Q: The target is an acyl-CoA thioesterase: MTPRQLELPRTRIPDLPLVDFTVQVEVQAMHINEAHHLAFTAIPVMLDQVRKAWFARHGMDEQHLDGAGVIVADLQAQYQSEAHLGETLRVDMMVADVGQRSCQLLYRVAESASGRMVARARTALVFFDYRNKQAVPVPACVLGLLGSTPE

The starting design is a 92-residue minibinder: DDDLDDEEKFELLKKLFDFLIQLALFLAEKYARKPGNGGKNATIHINFDPNPKDPKFTAYFESVNDKGKYSAEFDFSDEFKDFLKKFLDFDQ

The predicted pose of the binder on its target:
């Protein structure tokens, strides 16, 4: 079974059948809203963090991928429970669906000690050549990552 | 004179996109925290179409509880078009 071939439900973010990369993130004051809980705006920051760390693990910079850079063209997030200052969150990511000009990433954000689900997310990445002001096919260097065996 | 190079334009485009995502999420959170609206189980869907001839930026928020479904839609496409024209030299 290859999770890269999942059909993504229109209104629901599916469970991750595997994890391509993970980071742990401590909830800090900058992540907290006025009600003293994790802000909705903190989630995209954590998604960017795990994605950029995944590229960096392979010596890659998402802004310089064979003359193109990543833009998040679609974001879907489901907020399921609150998180608080000092909690450690596990941010899991996988590559789920690869088209000609985009790829989809799935994420799971959970409290590390208990496994409490905090949020699920999906992003669609497009690869943008700013000189020509257009989306380009998924760069070969990115396709190479999709063929890699996890260690 | 003051033209940004291509890399600087790309960085500015990314910053614009990030800003619009943050604004949409901030508004969605304020909506979700109103009494009677859905609570923790909220979904937001943000879509960006970088088509230079008709760029679009929209966000859809919904929250569902046992009493019903609450939703809102935010359309920043006109603002996005204006920014692209003024600052990034996108044609039409």

How does it sit?

A: Its first helix lies across the target's Tyr130, Phe128, Ile71, Pro44 and Phe40. Its first strand pairs backbone to backbone with the target strand running from Ala73 to Tyr79, and its tail rests against Phe128, Tyr130 and Lys133. All structures and binding effects here are computed predictions, not measurements. Each variant is compared with the incumbent, the best design so far.

Q: Should K9H be considered a gain-of-binding variant?

A: No, predicted binding is neutral. Lys9, in the binder's first helix, lies against target Tyr130, whereas histidine only grazes Lys133. That Tyr130 contact seems dispensable.

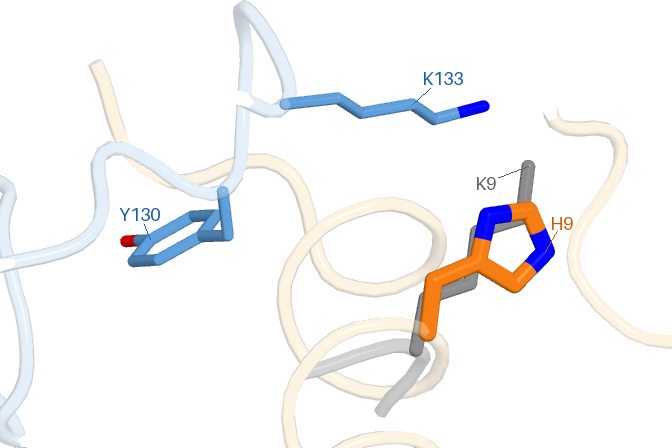
K9H near target Tyr130 and Lys133, with the old side chain gray, the new one orange and target residues blue. In every panel, a dashed line is a polar contact in that particular model; the text goes by what most predictions agree on, which may be fewer bonds.

Q: Does F90T bind more tightly than the incumbent?

A: No, less tightly, by prediction. Phe90 in the binder's tail nestles against target Phe128, Tyr130 and Lys133, while the small, polar threonine finds no lasting contact. A backbone hydrogen bond to target Gln80 appears elsewhere, but contacts with Glu62 and Pro44 go. The ring probably helps anchor this end.

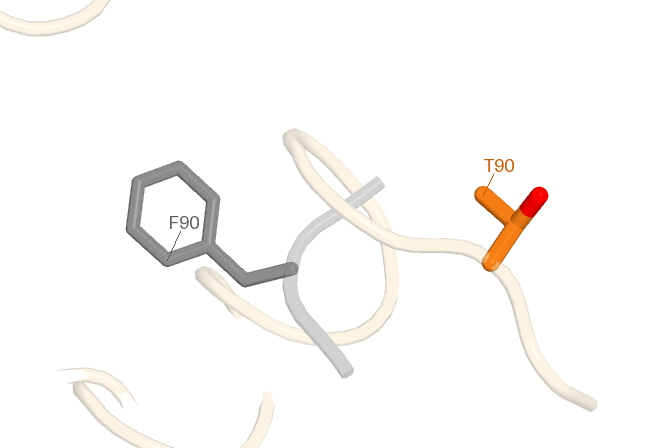
F90T, with the old binder laid onto the new pose and no target residue close enough to draw.

Q: Is E7K/I46V an upgrade?

A: No, it's a predicted sideways move. The binder's helix position 7 loses its hydrogen bond to target His64. In the strand, Val46 keeps the backbone bond to target Leu75 but gives up isoleucine's side-chain packing. Neither lost contact looks essential.

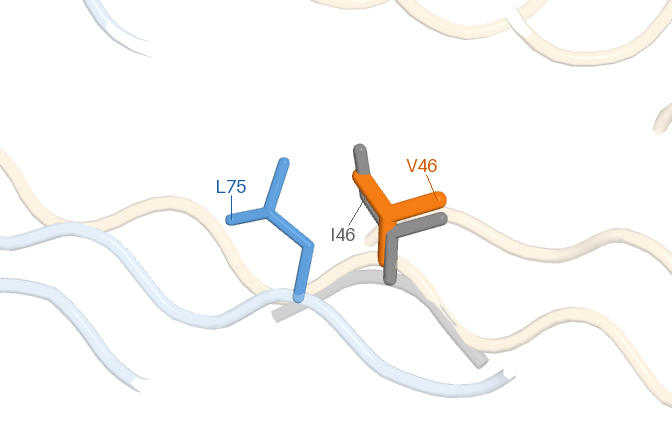
I46V beside target Leu75.

Q: True or false: E7Q/F10L strengthens binding.

A: False; modelled binding is essentially unchanged. The binder's Gln7 still hydrogen-bonds to target His64 and now packs against it too. Phe10 touches target Gly69, Ile71, Phe128 and Tyr130, but leucine reaches only Tyr130. Either that loss matters little or the paired mutation offsets it.

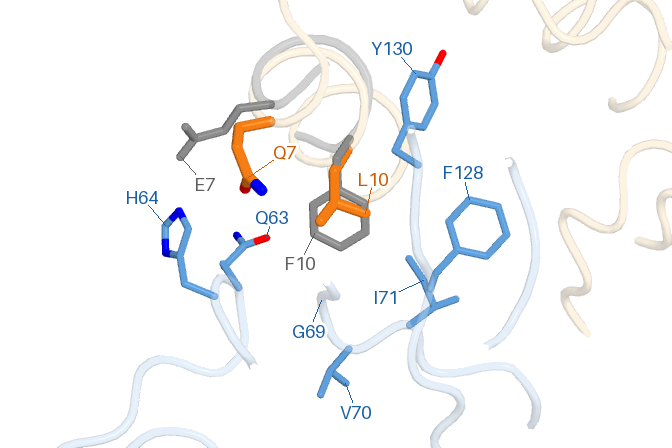
E7Q/F10L with target His64, Gly69, Ile71, Phe128 and Tyr130.

Q: Does G39A/F48I count as a gain of binding?

A: Yes, it is predicted to gain, and becomes the incumbent. The binder's loop position 39 has no stable target contact before or after. At strand position 48, isoleucine keeps the backbone bond to target Ala73 but loses phenylalanine's packing on Ile71 and Ala73. The contacts don't explain the gain, and neither mutation can be credited alone.

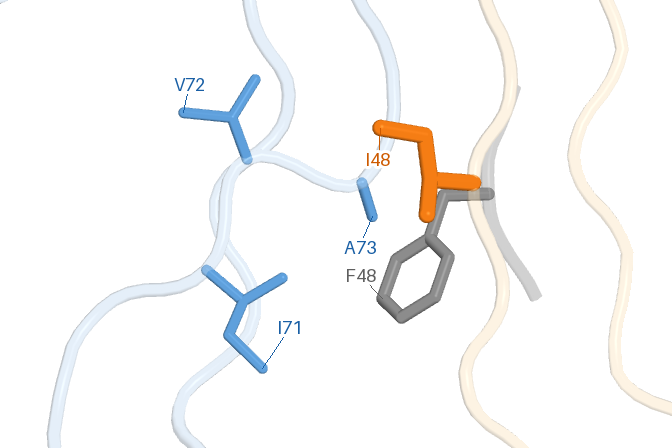
F48I beside target Ile71, Val72 and Ala73.

Q: Does adding A32V give tighter binding?

A: No, it is expected to bind about as tightly. Alanine and valine at this binder helix position both rest on target Phe40, which binder Ile44 now touches as well. The extra bulk fits without evident benefit.

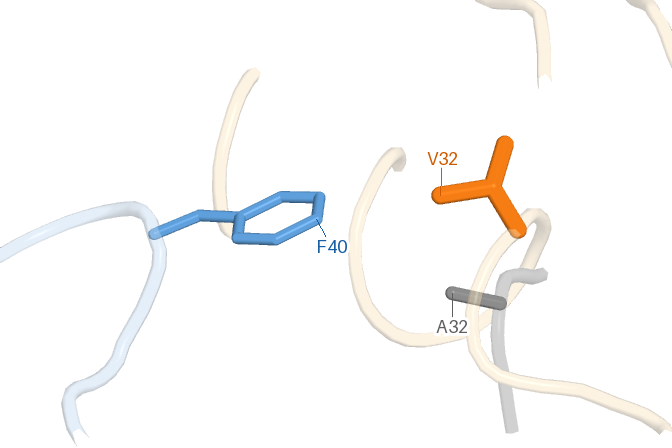
A32V against target Phe40.

Q: Is A28R an upgrade over the incumbent?

A: No, it's a large predicted downgrade. Ala28 in the binder's helix only brushes target Phe40. With arginine, no reliable bound arrangement emerges, so its contacts are unknown. A long, charged side chain may crowd the interface or disturb the binder's fold.

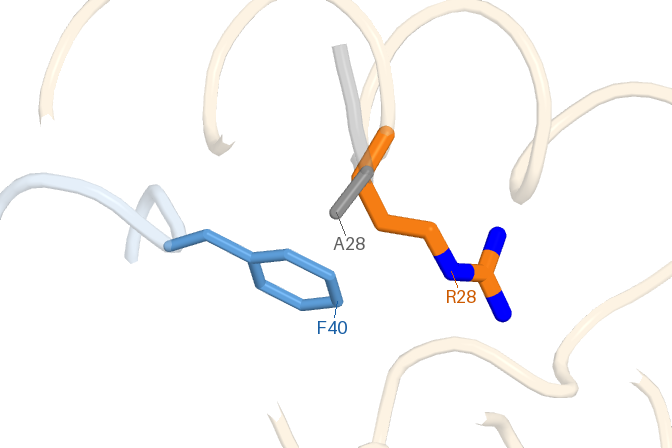
A28R near target Phe40.

Q: True or false: K30R strengthens binding.

A: False; the prediction hardly moves. The binder's helical Lys30 forms a salt bridge with target Glu34, which arginine scarcely reaches despite having the same charge. The bridge appears to contribute little.

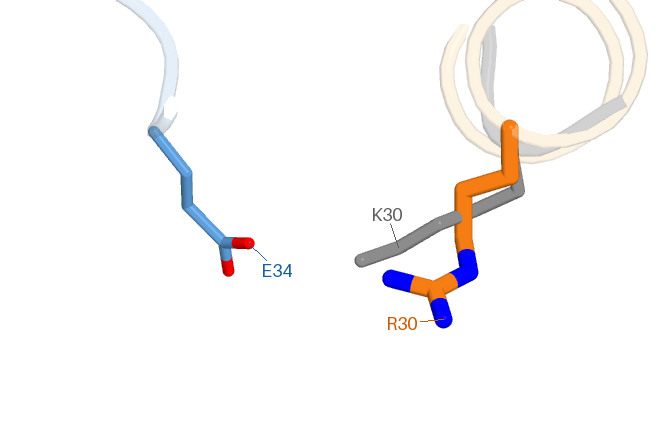
K30R near target Glu34.

Q: Should E29N be considered a gain-of-binding variant?

A: No, it loses predicted binding. Glu29 in the binder's helix hydrogen-bonds to target Asn33 and the backbone of Phe40, and packs against Asn33, Ala39 and Phe40. Asparagine keeps only the Phe40 packing, and the neighbouring salt bridge to Glu34 goes too. New contacts elsewhere with target Phe40 and Tyr79 don't compensate. Shorter and uncharged, asparagine probably cannot reach or hold the same partners.

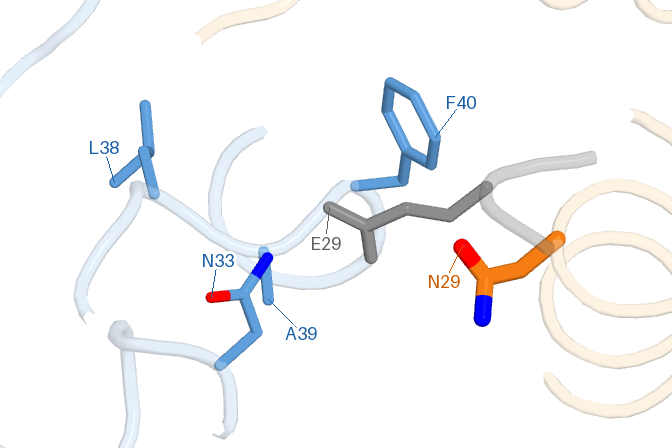
E29N among target Asn33, Leu38, Ala39 and Phe40.

Q: Does F10Y bind more tightly than the incumbent?

A: No, about as tightly, as modelled. The binder's Tyr10 keeps target Gly69, Ile71 and Tyr130, trades Phe128 for Gln63, and hydrogen-bonds to the Val70 backbone. Binder Lys14 meanwhile loses its own contacts with Gln63 and Val70, so the changes may cancel.

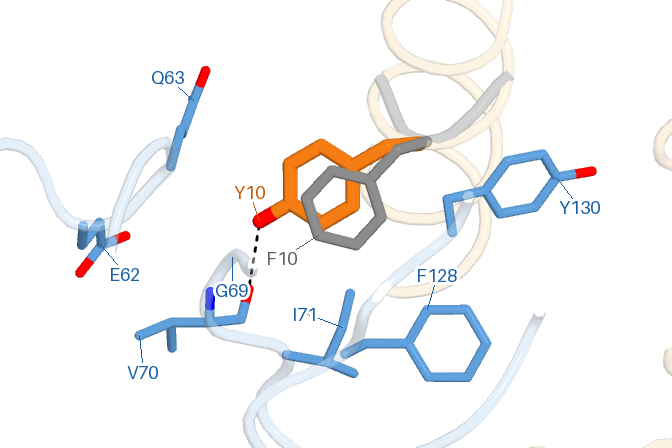
F10Y with target Gln63, Gly69, Val70, Ile71, Phe128 and Tyr130.

Q: Is R33N/I46W an upgrade?

A: No, it's a predicted downgrade. The binder's helical Arg33 only skims target Asn33 and His37, and asparagine makes no persistent contact. In the strand, Trp46 keeps isoleucine's contacts with target Leu75 and reaches Pro44, but binder Ile21 loses Pro44 and Lys14 loses its bond to Val70. The bulky ring may displace the helix, though R33N could also be responsible.

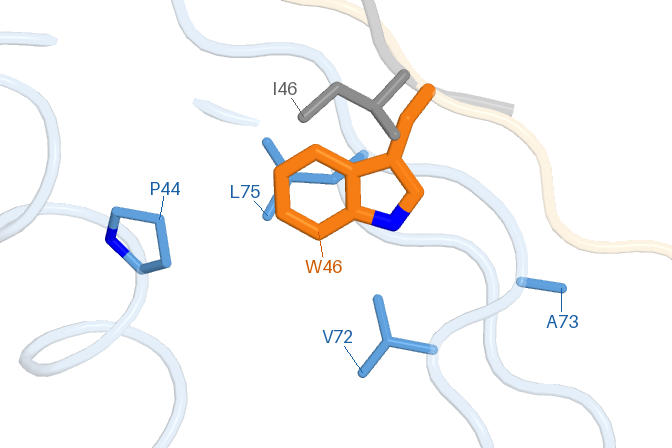
I46W with target Pro44, Val72, Ala73 and Leu75.

Q: True or false: L25V strengthens binding.

A: True, predicted binding improves, making this the incumbent. Leu25 in the binder's helix touches target Phe40, Thr41 and Pro44, and valine keeps the first two. Binder Ala39 now meets Phe40, and binder Asn41 gains a backbone bond to target Tyr79. The shorter side chain may let the loop and strand settle closer.

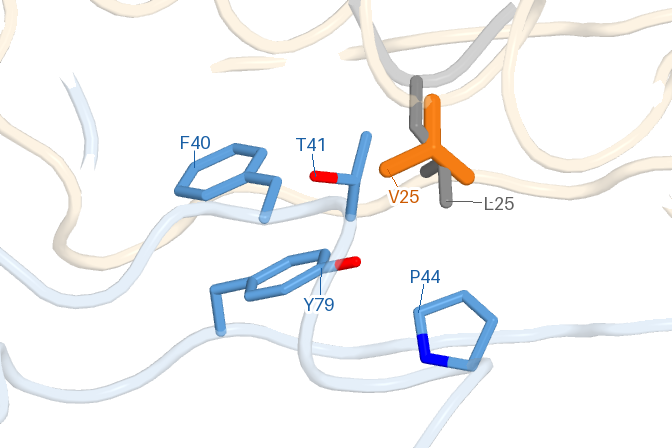
L25V with target Phe40, Thr41, Pro44 and Tyr79.

Q: Does A42V gain binding?

A: No, the computed effect is neutral. At this binder strand position, both residues pack on target Phe40 and pair with the Tyr79 backbone. The contacts just gained by binder Ala39 and Asn41 disappear at no clear cost, so they may not explain the benefit of L25V.

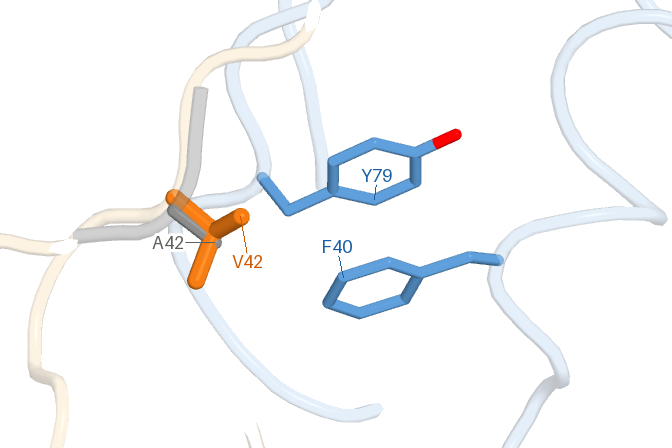
A42V beside target Phe40 and Tyr79.

Q: Does E29L bind more tightly than the incumbent?

A: No, far less tightly, according to the prediction. The binder's Leu29 still touches target Phe40, but loses Ala39 and cannot make glutamate's hydrogen bonds to Asn33 and the Phe40 backbone. Asparagine loses the same bonds, suggesting that this site needs both reach and a polar tip.

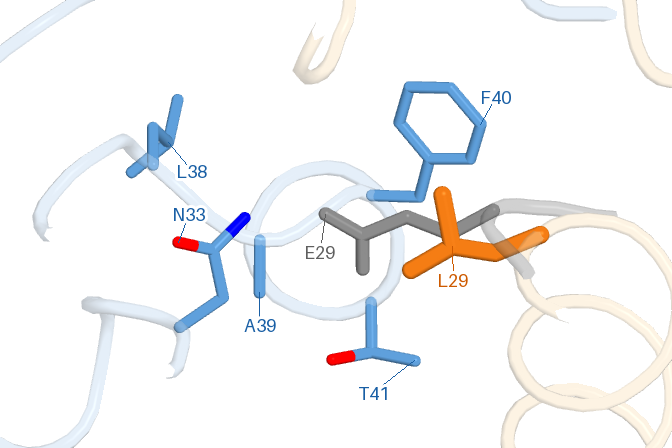
E29L among target Asn33, Leu38, Ala39, Phe40 and Thr41.

Q: Is F17N an upgrade?

A: Yes, it's a predicted upgrade and the new incumbent. Phe17 in the binder's helix leans on target Ile71. Asparagine retains that contact and adds a hydrogen bond to the Val72 backbone, while contacts elsewhere with target Gln63 and Phe40 lapse. Its amide probably satisfies a backbone group that a phenyl ring cannot.

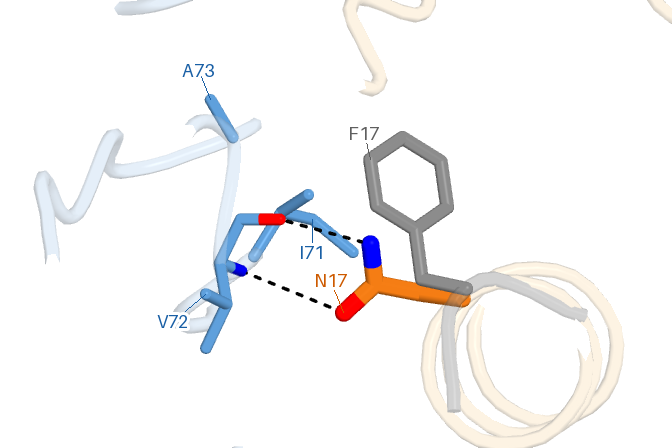
F17N beside target Ile71, Val72 and Ala73.

Q: Which design is best overall?

A: The one carrying F17N/L25V/G39A/F48I, predicted to bind far better than the start, with a confidently modelled interface: DDDLDDEEKFELLKKLNDFLIQLAVFLAEKYARKPGNGAKNATIHINIDPNPKDPKFTAYFESVNDKGKYSAEFDFSDEFKDFLKKFLDFDQ

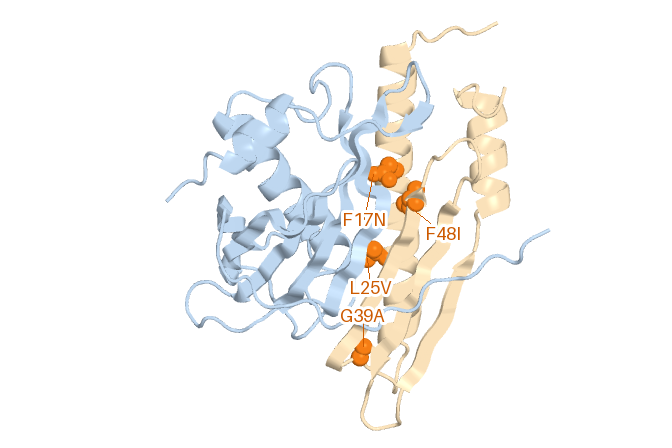
The final complex, with the target pale blue, the binder pale orange and side chains that differ from the start as orange spheres.

Q: What does this target want from a binder?

A: The predictions favor a strand paired with the target's Ala73 to Tyr79 stretch, alongside a helix that mixes nonpolar packing with well-placed hydrogen bonds. On the binder, they favor Glu29 reaching target Asn33 and the Phe40 backbone, Asn17 bonding to the Val72 backbone, a compact Val25 against Phe40 and Thr41, and an aromatic Phe90 against Phe128, Tyr130 and Lys133. Binder Ala39 and Ile48 are supported only as a pair.

Binder positions 7, 9, 10, 30, 32 and 42 tolerate the substitutions tried, so an extra contact need not mean better predicted binding. The predictions argue against a shorter or nonpolar residue at 29, arginine at 28, a small polar residue at 90, and tryptophan at 46 combined with asparagine at 33.